# Side-chain changes in an antibody Fv modelled against Artemia eIF4E

Target, eukaryotic translation initiation factor 4E from Artemia franciscana: MQTEGLMIQNMNNTSSESGEGLEGPHLPTSDELKQWTFYMRDATGQRGNWDKTLQEIHSFDTVKGFWELLYHMAKPSQIKQNPRTKEAKNISIFRKGISPRWEDPANSNGGRFEMNISADKLGSSLEIDKLWEDLILLMIGENFGELNEKIHGVDLAIRRREYRLSLWVGECDEQAKSLMIEKIKSISDVEIRFENHTW

Starting Fv: VH: QVQLQESGPGLVKPSQTLSLTCSFSGFSLSTSFMIVGWIRQPSGKGLEWLAHIIPLDYKVYNPSLKSRLTISKDTSKNQVSLKITSVTAADTAVYFCARSRHMVAGDQDWGQGTLVTVSS VL: DIQMTQSTSSLSASVGDRVTITCRASQDINNRLSWYQQKPGKAVKLLIYYASNLQSGVPSRFSGSGSGTDYTLTISSLQQEDFATYFCLQSSSLQWTFGQGTKLEIK

A model of the two together, with the target as the first chain:
Amino acid sequence: MQTEGLMIQNMNNTSSESGEGLEGPHLPTSDELKQWTFYMRDATGQRGNWDKTLQEIHSFDTVKGFWELLYHMAKPSQIKQNPRTKEAKNISIFRKGISPRWEDPANSNGGRFEMNISADKLGSSLEIDKLWEDLILLMIGENFGELNEKIHGVDLAIRRREYRLSLWVGECDEQAKSLMIEKIKSISDVEIRFENHTW
Amino acid sequence: QVQLQESGPGLVKPSQTLSLTCSFSGFSLSTSFMIVGWIRQPSGKGLEWLAHIIPLDYKVYNPSLKSRLTISKDTSKNQVSLKITSVTAADTAVYFCARSRHMVAGDQDWGQGTLVTVSS
Amino acid sequence: DIQMTQSTSSLSASVGDRVTITCRASQDINNRLSWYQQKPGKAVKLLIYYASNLQSGVPSRFSGSGSGTDYTLTISSLQQEDFATYFCLQSSSLQWTFGQGTKLEIK
């Protein structure tokens, strides 16, 4: 189950049937996306108030907007950790209306597909940067077919010795989970575990 | 291993459209998120970036040439193409295609290049 | 537009020399810089990406350094096969820019 339509739907056919011969110069192929929001969390030095550590940074709804955001962000491998603390820094991109919190009603009955990547290995820096970007591309490019509406966001926890990359999803049965895992495996061989957000 | 191969017409007359194709082996455009682009080098001169196509079919063009350039992707053929309209002698160059796996790392693999001469 | 400047267009050196080639960006490019080697009749070859990461298969005598706007390619002990033209590329924006190249010639 994949969004072959999205890779093909950029065939520029969605909106302009009326007035097609009346529109002026050629316009670029539509680059519209659903709306997504970038968040950052820095819990360094904060205790007991997880909500205050989360910052909504920027929203986008175009492919151009996404790439401009991504080009200005520090890459996962460039985000420094204080080696003396256990607190993670998080970056995430979530569907409009859903926050990167278990307590959000959209997330409370769902779960996440989790991948752990060691931060200590040579070469792993570029691997996490690519995997982070590719997972976001699967999500915002709607590569899960009819399951796209169950995809809520991508979260990356940056810790001292590991990266924890997660795809957050709503409620789904075992068949849906299996299809989602198959799609994630198309971009990486990293082991995938599913974790419920049972409240 | 990853390989890129350019093919083009060799000789093009002024005012015509130059069409170039880059064929890939060792990876698939349909299952991989890649940046694929075109660069040219006139004889004895530096490298000039022309265009690239980024995942989600986003196309970026050199502003000085934008009105004449069209980049496109055909995933079923595992190919990327470039068209340059209204060519002149200034478009005589070796044309390269290149691809990157990582968006900002600059880790490009290049084709060998194909010479295109614009002459009457 | 981000402009990339390689102030030296040609450099003469002997086998065994330590050679440095510089590249300056018109603005901070946050290490999104790569170095390429070009020889006549050969494919353009990636040497260094992300400012300092050595590409697989490239000899360890090549290294990259720098940050912000100023970047350097170093060849610690020049070999006969290293005589070539060297280009930098910035990839920090959607519109990529090459330096004009530095030709390394045998003295």

The site is mostly helical. Target Trp67 and Tyr71 form an aromatic patch, Leu137 and Leu138 add nonpolar surface, and Lys130, Glu133 and Asp134 supply charge. Numbering runs sequentially along each chain. The structures and binding effects described here may be plausible, but all are computed and none is measured.

## Light-chain L94M

In the model, L94M seems to help binding, and it is carried forward. Leu94 in CDR-L3 rests on target Tyr71, whereas methionine also reaches Trp67 and Glu68, probably because it is longer and more flexible. The pose shifts, adding backbone hydrogen bonds between light-chain Ser91 and Ser93 and target Tyr71.

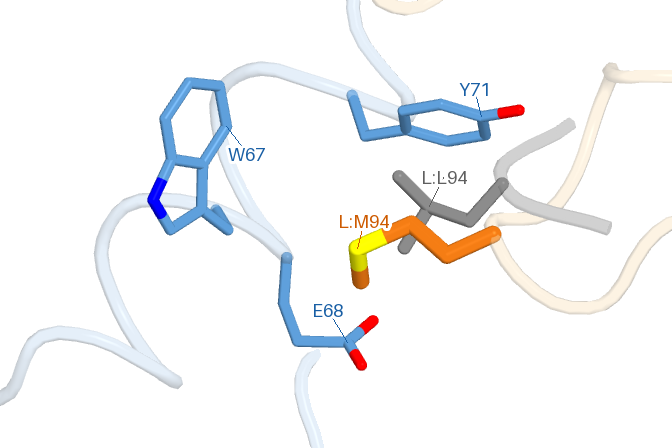
Light-chain L94M beside target Trp67, Glu68 and Tyr71, with the old side chain gray, the new one orange and target residues blue. Only one of the repeated predictions is pictured each time, with dashes for its possible hydrogen bonds; the text goes by what most predictions agree on, which may be fewer bonds.

## Heavy-chain H102P and G106D

The candidate with H102P and G106D is predicted to be beneficial and becomes the running best. In CDR-H3, His102 lies against target Leu126, while proline sits on Trp67 and Glu133. Gly106 has no stable contact, but aspartate meets target Leu126 and forms a salt bridge with Lys130. Heavy-chain Arg101 also gains a salt bridge to target Asp134. A stiffer loop and better charge pairing could each contribute.

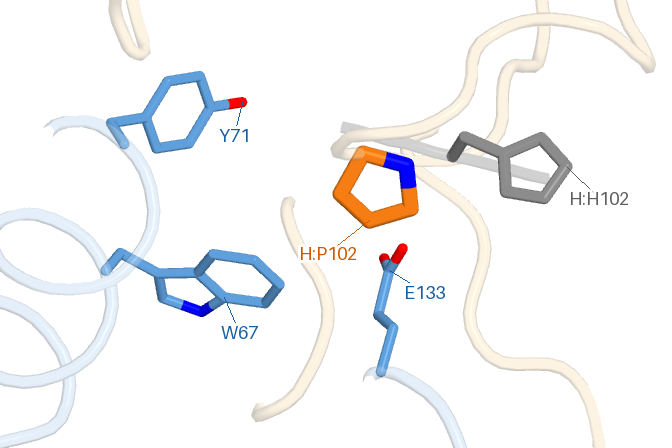
Heavy-chain H102P near target Trp67, Tyr71 and Glu133, with the old binder laid onto the new pose.

## Heavy-chain D57W and P102A

Relative to the running best, D57W with P102A makes the predicted interaction much weaker, and both are dropped. Position 57 in CDR-H2 is peripheral: aspartate grazes target Ser30 and tryptophan grazes Pro28. Alanine at 102 keeps target Trp67 but loses Glu133. Either the added bulk or the missing proline ring could be responsible.

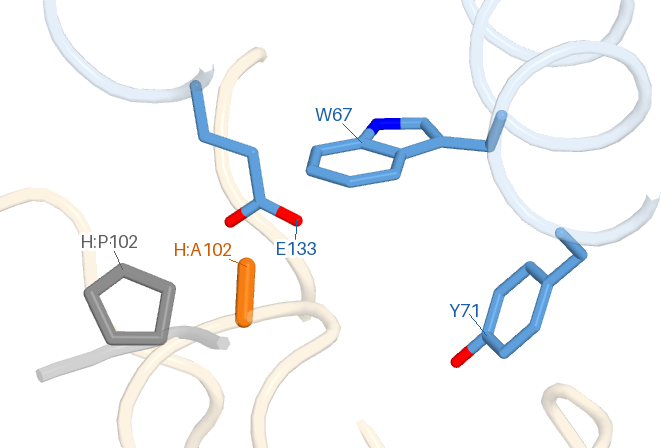
Heavy-chain P102A near target Trp67, Tyr71 and Glu133.

## Light-chain Q95L

Q95L seems not to matter for predicted binding and is not kept. Gln95 in CDR-L3 only brushes target Ser15, and leucine finds no stable partner, so little appears to be at stake.

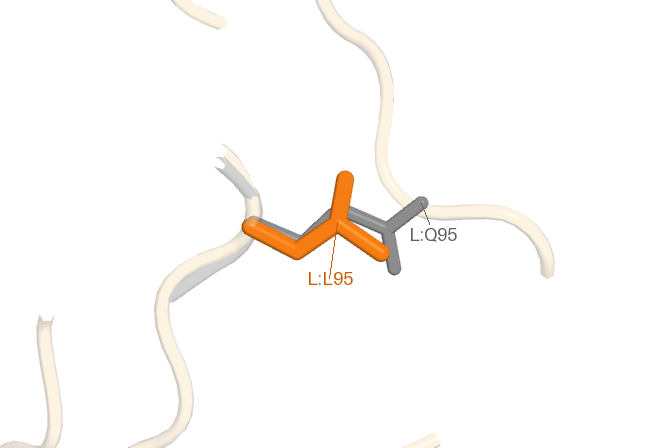
Light-chain Q95L, with the old binder laid onto the new pose and no target residue close enough to draw.

## Heavy-chain Y58F and P102A

The candidate with Y58F and P102A is computed to be strongly detrimental and is set aside. Tyr58 in CDR-H2 covers target Val63, Lys64 and Trp67, while phenylalanine exchanges Trp67 for Asp31. Alanine at 102 trades target Glu133 for Tyr71, and the salt bridge from heavy-chain Asp106 to target Lys130 disappears. P102A recurs in a large loss, which makes it a suspect, although it is not tested alone.

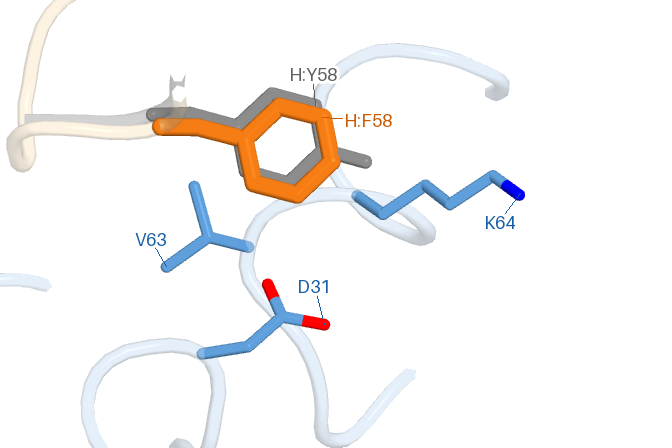
Heavy-chain Y58F near target Asp31, Val63 and Lys64, with the old binder laid onto the new pose.

## Heavy-chain R101K

Relative to the running best, R101K makes the modelled interaction neither stronger nor weaker, so arginine stays. This CDR-H3 arginine packs against target Lys130, hydrogen-bonds to its backbone and pairs with Glu133 and Asp134. Lysine retains only the Asp134 salt bridge, suggesting that a positive charge there is enough.

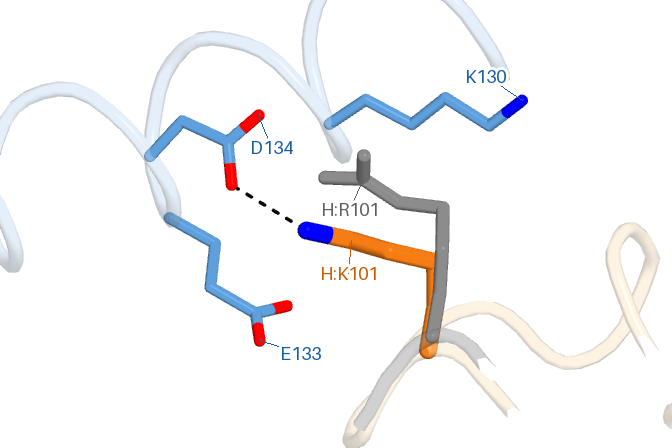
Heavy-chain R101K near target Lys130, Glu133 and Asp134.

## Light-chain S91G

S91G appears to have no bearing on computed binding and is not adopted. In this pose, serine and glycine alike make only glancing contact with target Tyr71, so the CDR-L3 hydroxyl seems dispensable.

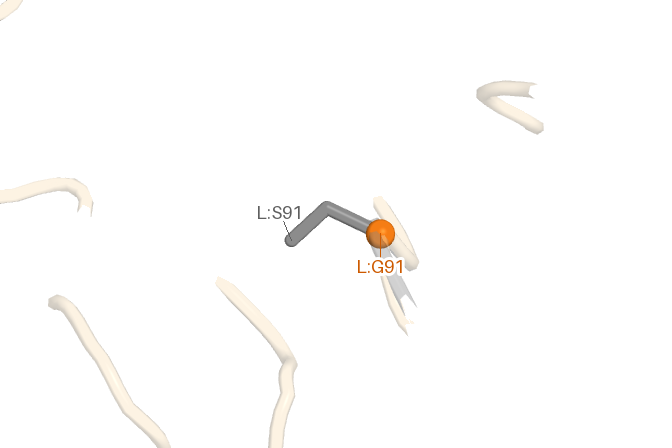
Light-chain S91G, with the old binder laid onto the new pose and no target residue close enough to draw.

## Heavy-chain F33W

The F33W candidate is predicted to be detrimental and is dropped. Phe33 in CDR-H1 sits on target Asp134, Leu137 and Leu138. Tryptophan keeps these and adds Asn143, so lost contacts do not explain the result. The larger ring may fit less comfortably, as the pose shifts.

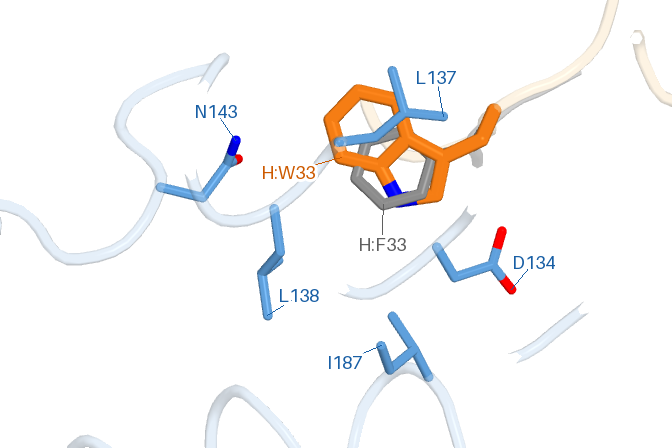
Heavy-chain F33W among target Asp134, Leu137, Leu138, Asn143 and Ile187.

## Heavy-chain F33Y

Relative to the running best, F33Y makes the predicted interaction far weaker, and phenylalanine stays. The variant cannot be placed reliably on the target, so its contacts are unknown. A hydroxyl may be costly to bury beside target Leu137 and Leu138, where the plain ring fits.

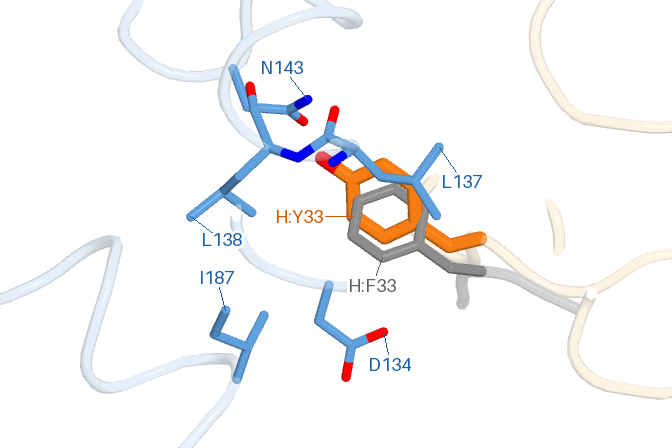
Heavy-chain F33Y laid onto the earlier design's pose, near target Asp134, Leu137 and Leu138.

## Heavy-chain I54F

I54F seems to help modelled binding and joins the running best. Ile54 in CDR-H2 touches target Trp67, while phenylalanine spans Trp67 and Tyr71. As the pose adjusts, light-chain Arg32 and Ser91 also engage target Tyr71. This patch may prefer a hydrophobic side chain without isoleucine's branch next to the backbone, though the added contacts need not be the cause.

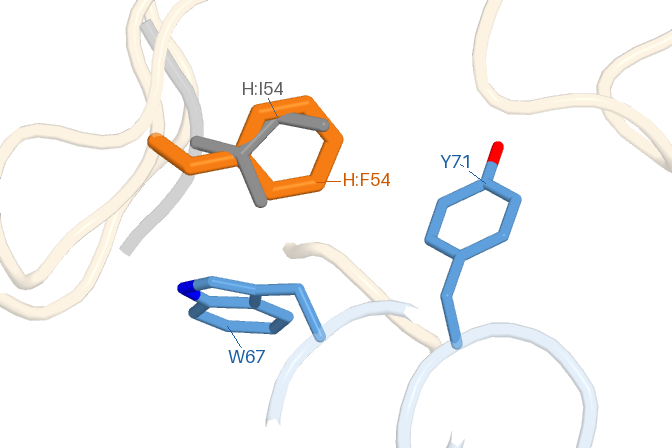
Heavy-chain I54F beside target Trp67 and Tyr71, with the old binder laid onto the new pose.

## Heavy-chain P55E and light-chain S91D

The candidate with P55E and S91D is computed to be detrimental, and neither change is kept. Glutamate preserves the contacts of Pro55 in CDR-H2 with target Trp67 and Leu137, but brings charge to a nonpolar surface. Aspartate at light-chain 91 loses the backbone hydrogen bond to target Tyr71. Heavy-chain Asp106 also loses its salt bridge, and the effects cannot be separated.

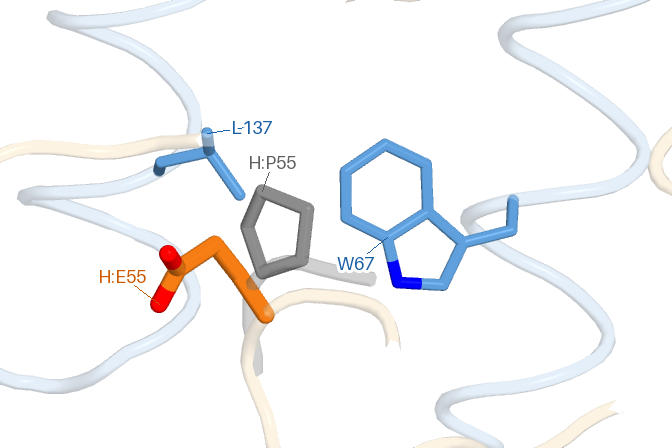
Heavy-chain P55E beside target Trp67 and Leu137, with the old binder laid onto the new pose.

## Heavy-chain F54L

Relative to the running best, F54L leaves the predicted interaction about as strong, and phenylalanine is retained. Leucine keeps target Trp67 but gives up Tyr71, as do light-chain Arg32, Ser91 and Ser93, while heavy-chain Pro102 gains a backbone hydrogen bond to it. An aromatic ring at 54 therefore seems optional.

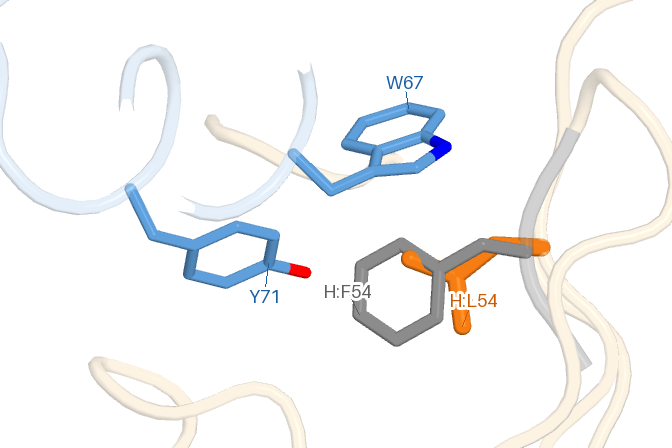
Heavy-chain F54L beside target Trp67 and Tyr71.

## Heavy-chain F33P

In the model, F33P seems to hurt binding, and it is discarded. Proline keeps target Leu137 and picks up Leu6, but loses Asp134 and Leu138. Heavy-chain Pro55, Tyr58 and Asp106 also shed contacts. Together with the tryptophan and tyrosine results, this suggests a site closely matched to phenylalanine's size and nonpolar character.

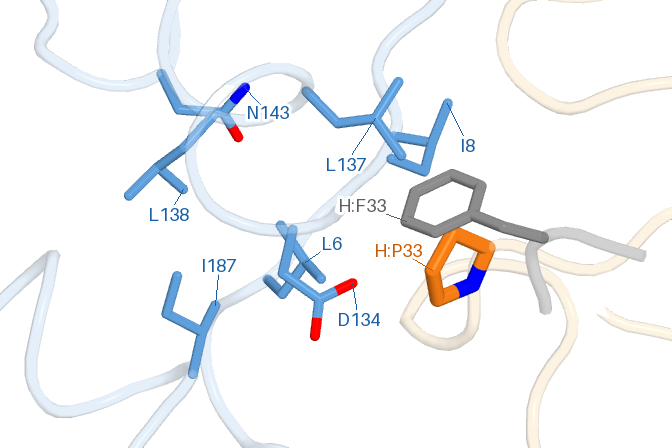
Heavy-chain F33P near target Leu6, Asp134, Leu137 and Leu138.

## Light-chain R32M

The R32M candidate is predicted to be inconsequential and is not taken up. Arg32 in CDR-L1 lies on target Tyr71 and hydrogen-bonds to its backbone, whereas methionine merely skims Lys75. Heavy-chain Pro102 and Met103 gain contacts with target Tyr71, which may compensate.

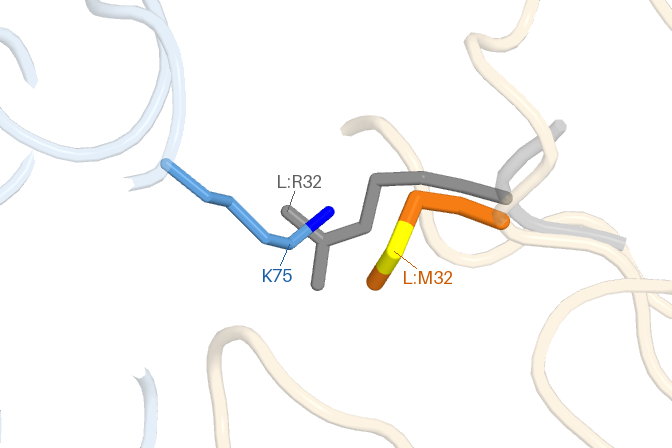
Light-chain R32M near target Lys75, with the old binder laid onto the new pose.

## Light-chain Y50I

Relative to the running best, Y50I neither strengthens nor weakens the computed interaction, so tyrosine stays. Tyr50 in CDR-L2 leans on target Lys75, which isoleucine hardly reaches. That contact appears to contribute little.

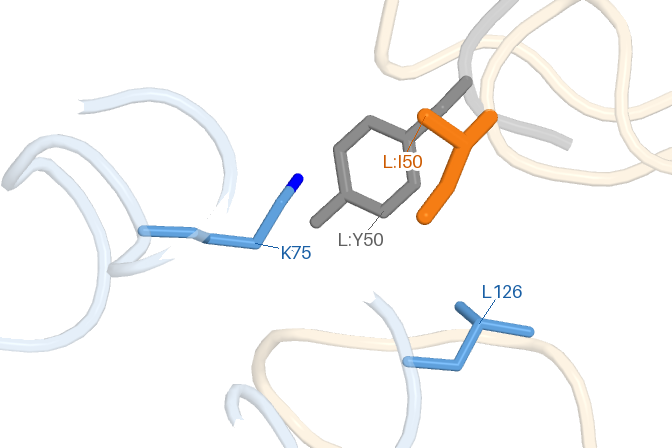
Light-chain Y50I near target Lys75 and Leu126.

## Heavy-chain F33Y and R101L

F33Y with R101L seems to hurt predicted binding severely, and the pair is dropped. Tyrosine keeps target Asp134 and Leu137 but loses Leu138. Leucine forfeits arginine's salt bridges to target Glu133 and Asp134 and only grazes Leu126 and Lys130. Because F33Y alone was already very damaging in an earlier design, the cost of removing the charge remains unclear.

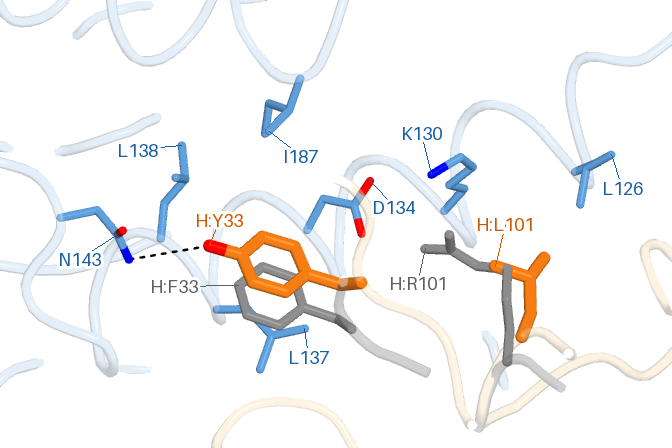
Heavy-chain F33Y and R101L near target Lys130, Asp134, Leu137 and Leu138.

## Heavy-chain R101K with Phe54 present

This R101K candidate is computed to be inconsequential and is not kept. As before, lysine gives up target Lys130 and Glu133 while holding the salt bridge to Asp134, so either basic residue appears to serve.

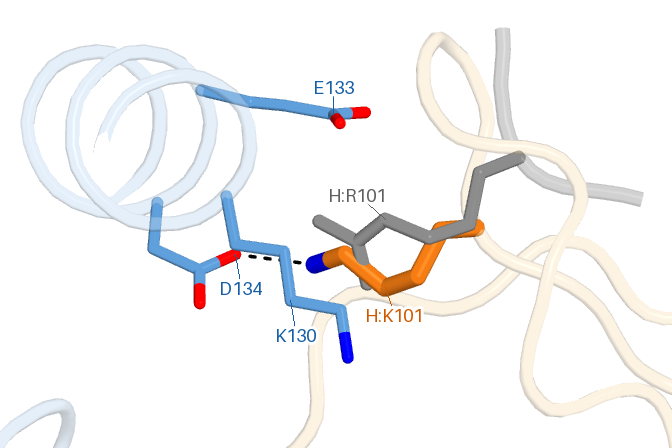
Heavy-chain R101K beside target Lys130, Glu133 and Asp134.

## Final design and the target's preferences

The best design carries light-chain L94M and heavy-chain I54F, H102P and G106D. It is predicted to bind far better than the starting Fv, with a confidently modelled interface.

Final Fv: VH: QVQLQESGPGLVKPSQTLSLTCSFSGFSLSTSFMIVGWIRQPSGKGLEWLAHIFPLDYKVYNPSLKSRLTISKDTSKNQVSLKITSVTAADTAVYFCARSRPMVADDQDWGQGTLVTVSS VL: DIQMTQSTSSLSASVGDRVTITCRASQDINNRLSWYQQKPGKAVKLLIYYASNLQSGVPSRFSGSGSGTDYTLTISSLQQEDFATYFCLQSSSMQWTFGQGTKLEIK

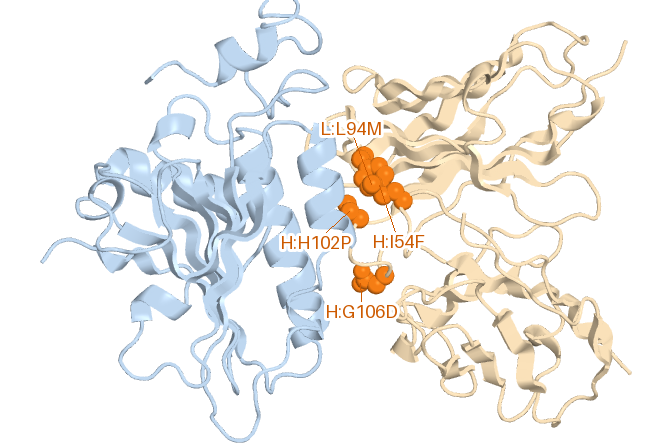
The final complex, with the target pale blue, the binder pale orange and side chains that differ from the start as orange spheres.

The predictions favor hydrophobic cover for target Trp67 and Tyr71, from methionine at light-chain 94 and phenylalanine or leucine at heavy-chain 54. Heavy-chain Pro55, Leu56 and Tyr58 extend this cover toward target Val63 and Leu137. Against target Leu137 and Leu138, they favor phenylalanine at heavy-chain 33 over tryptophan, proline and especially tyrosine.

In CDR-H3, they favor Pro102 together with Asp106, the latter facing target Lys130, and accept arginine or lysine at 101 opposite target Asp134. Light-chain positions 32, 50, 91 and 95 tolerate the single changes tried. Alanine at heavy-chain 102, and acidic residues at heavy-chain 55 and light-chain 91, are best avoided, although that evidence comes only from paired changes.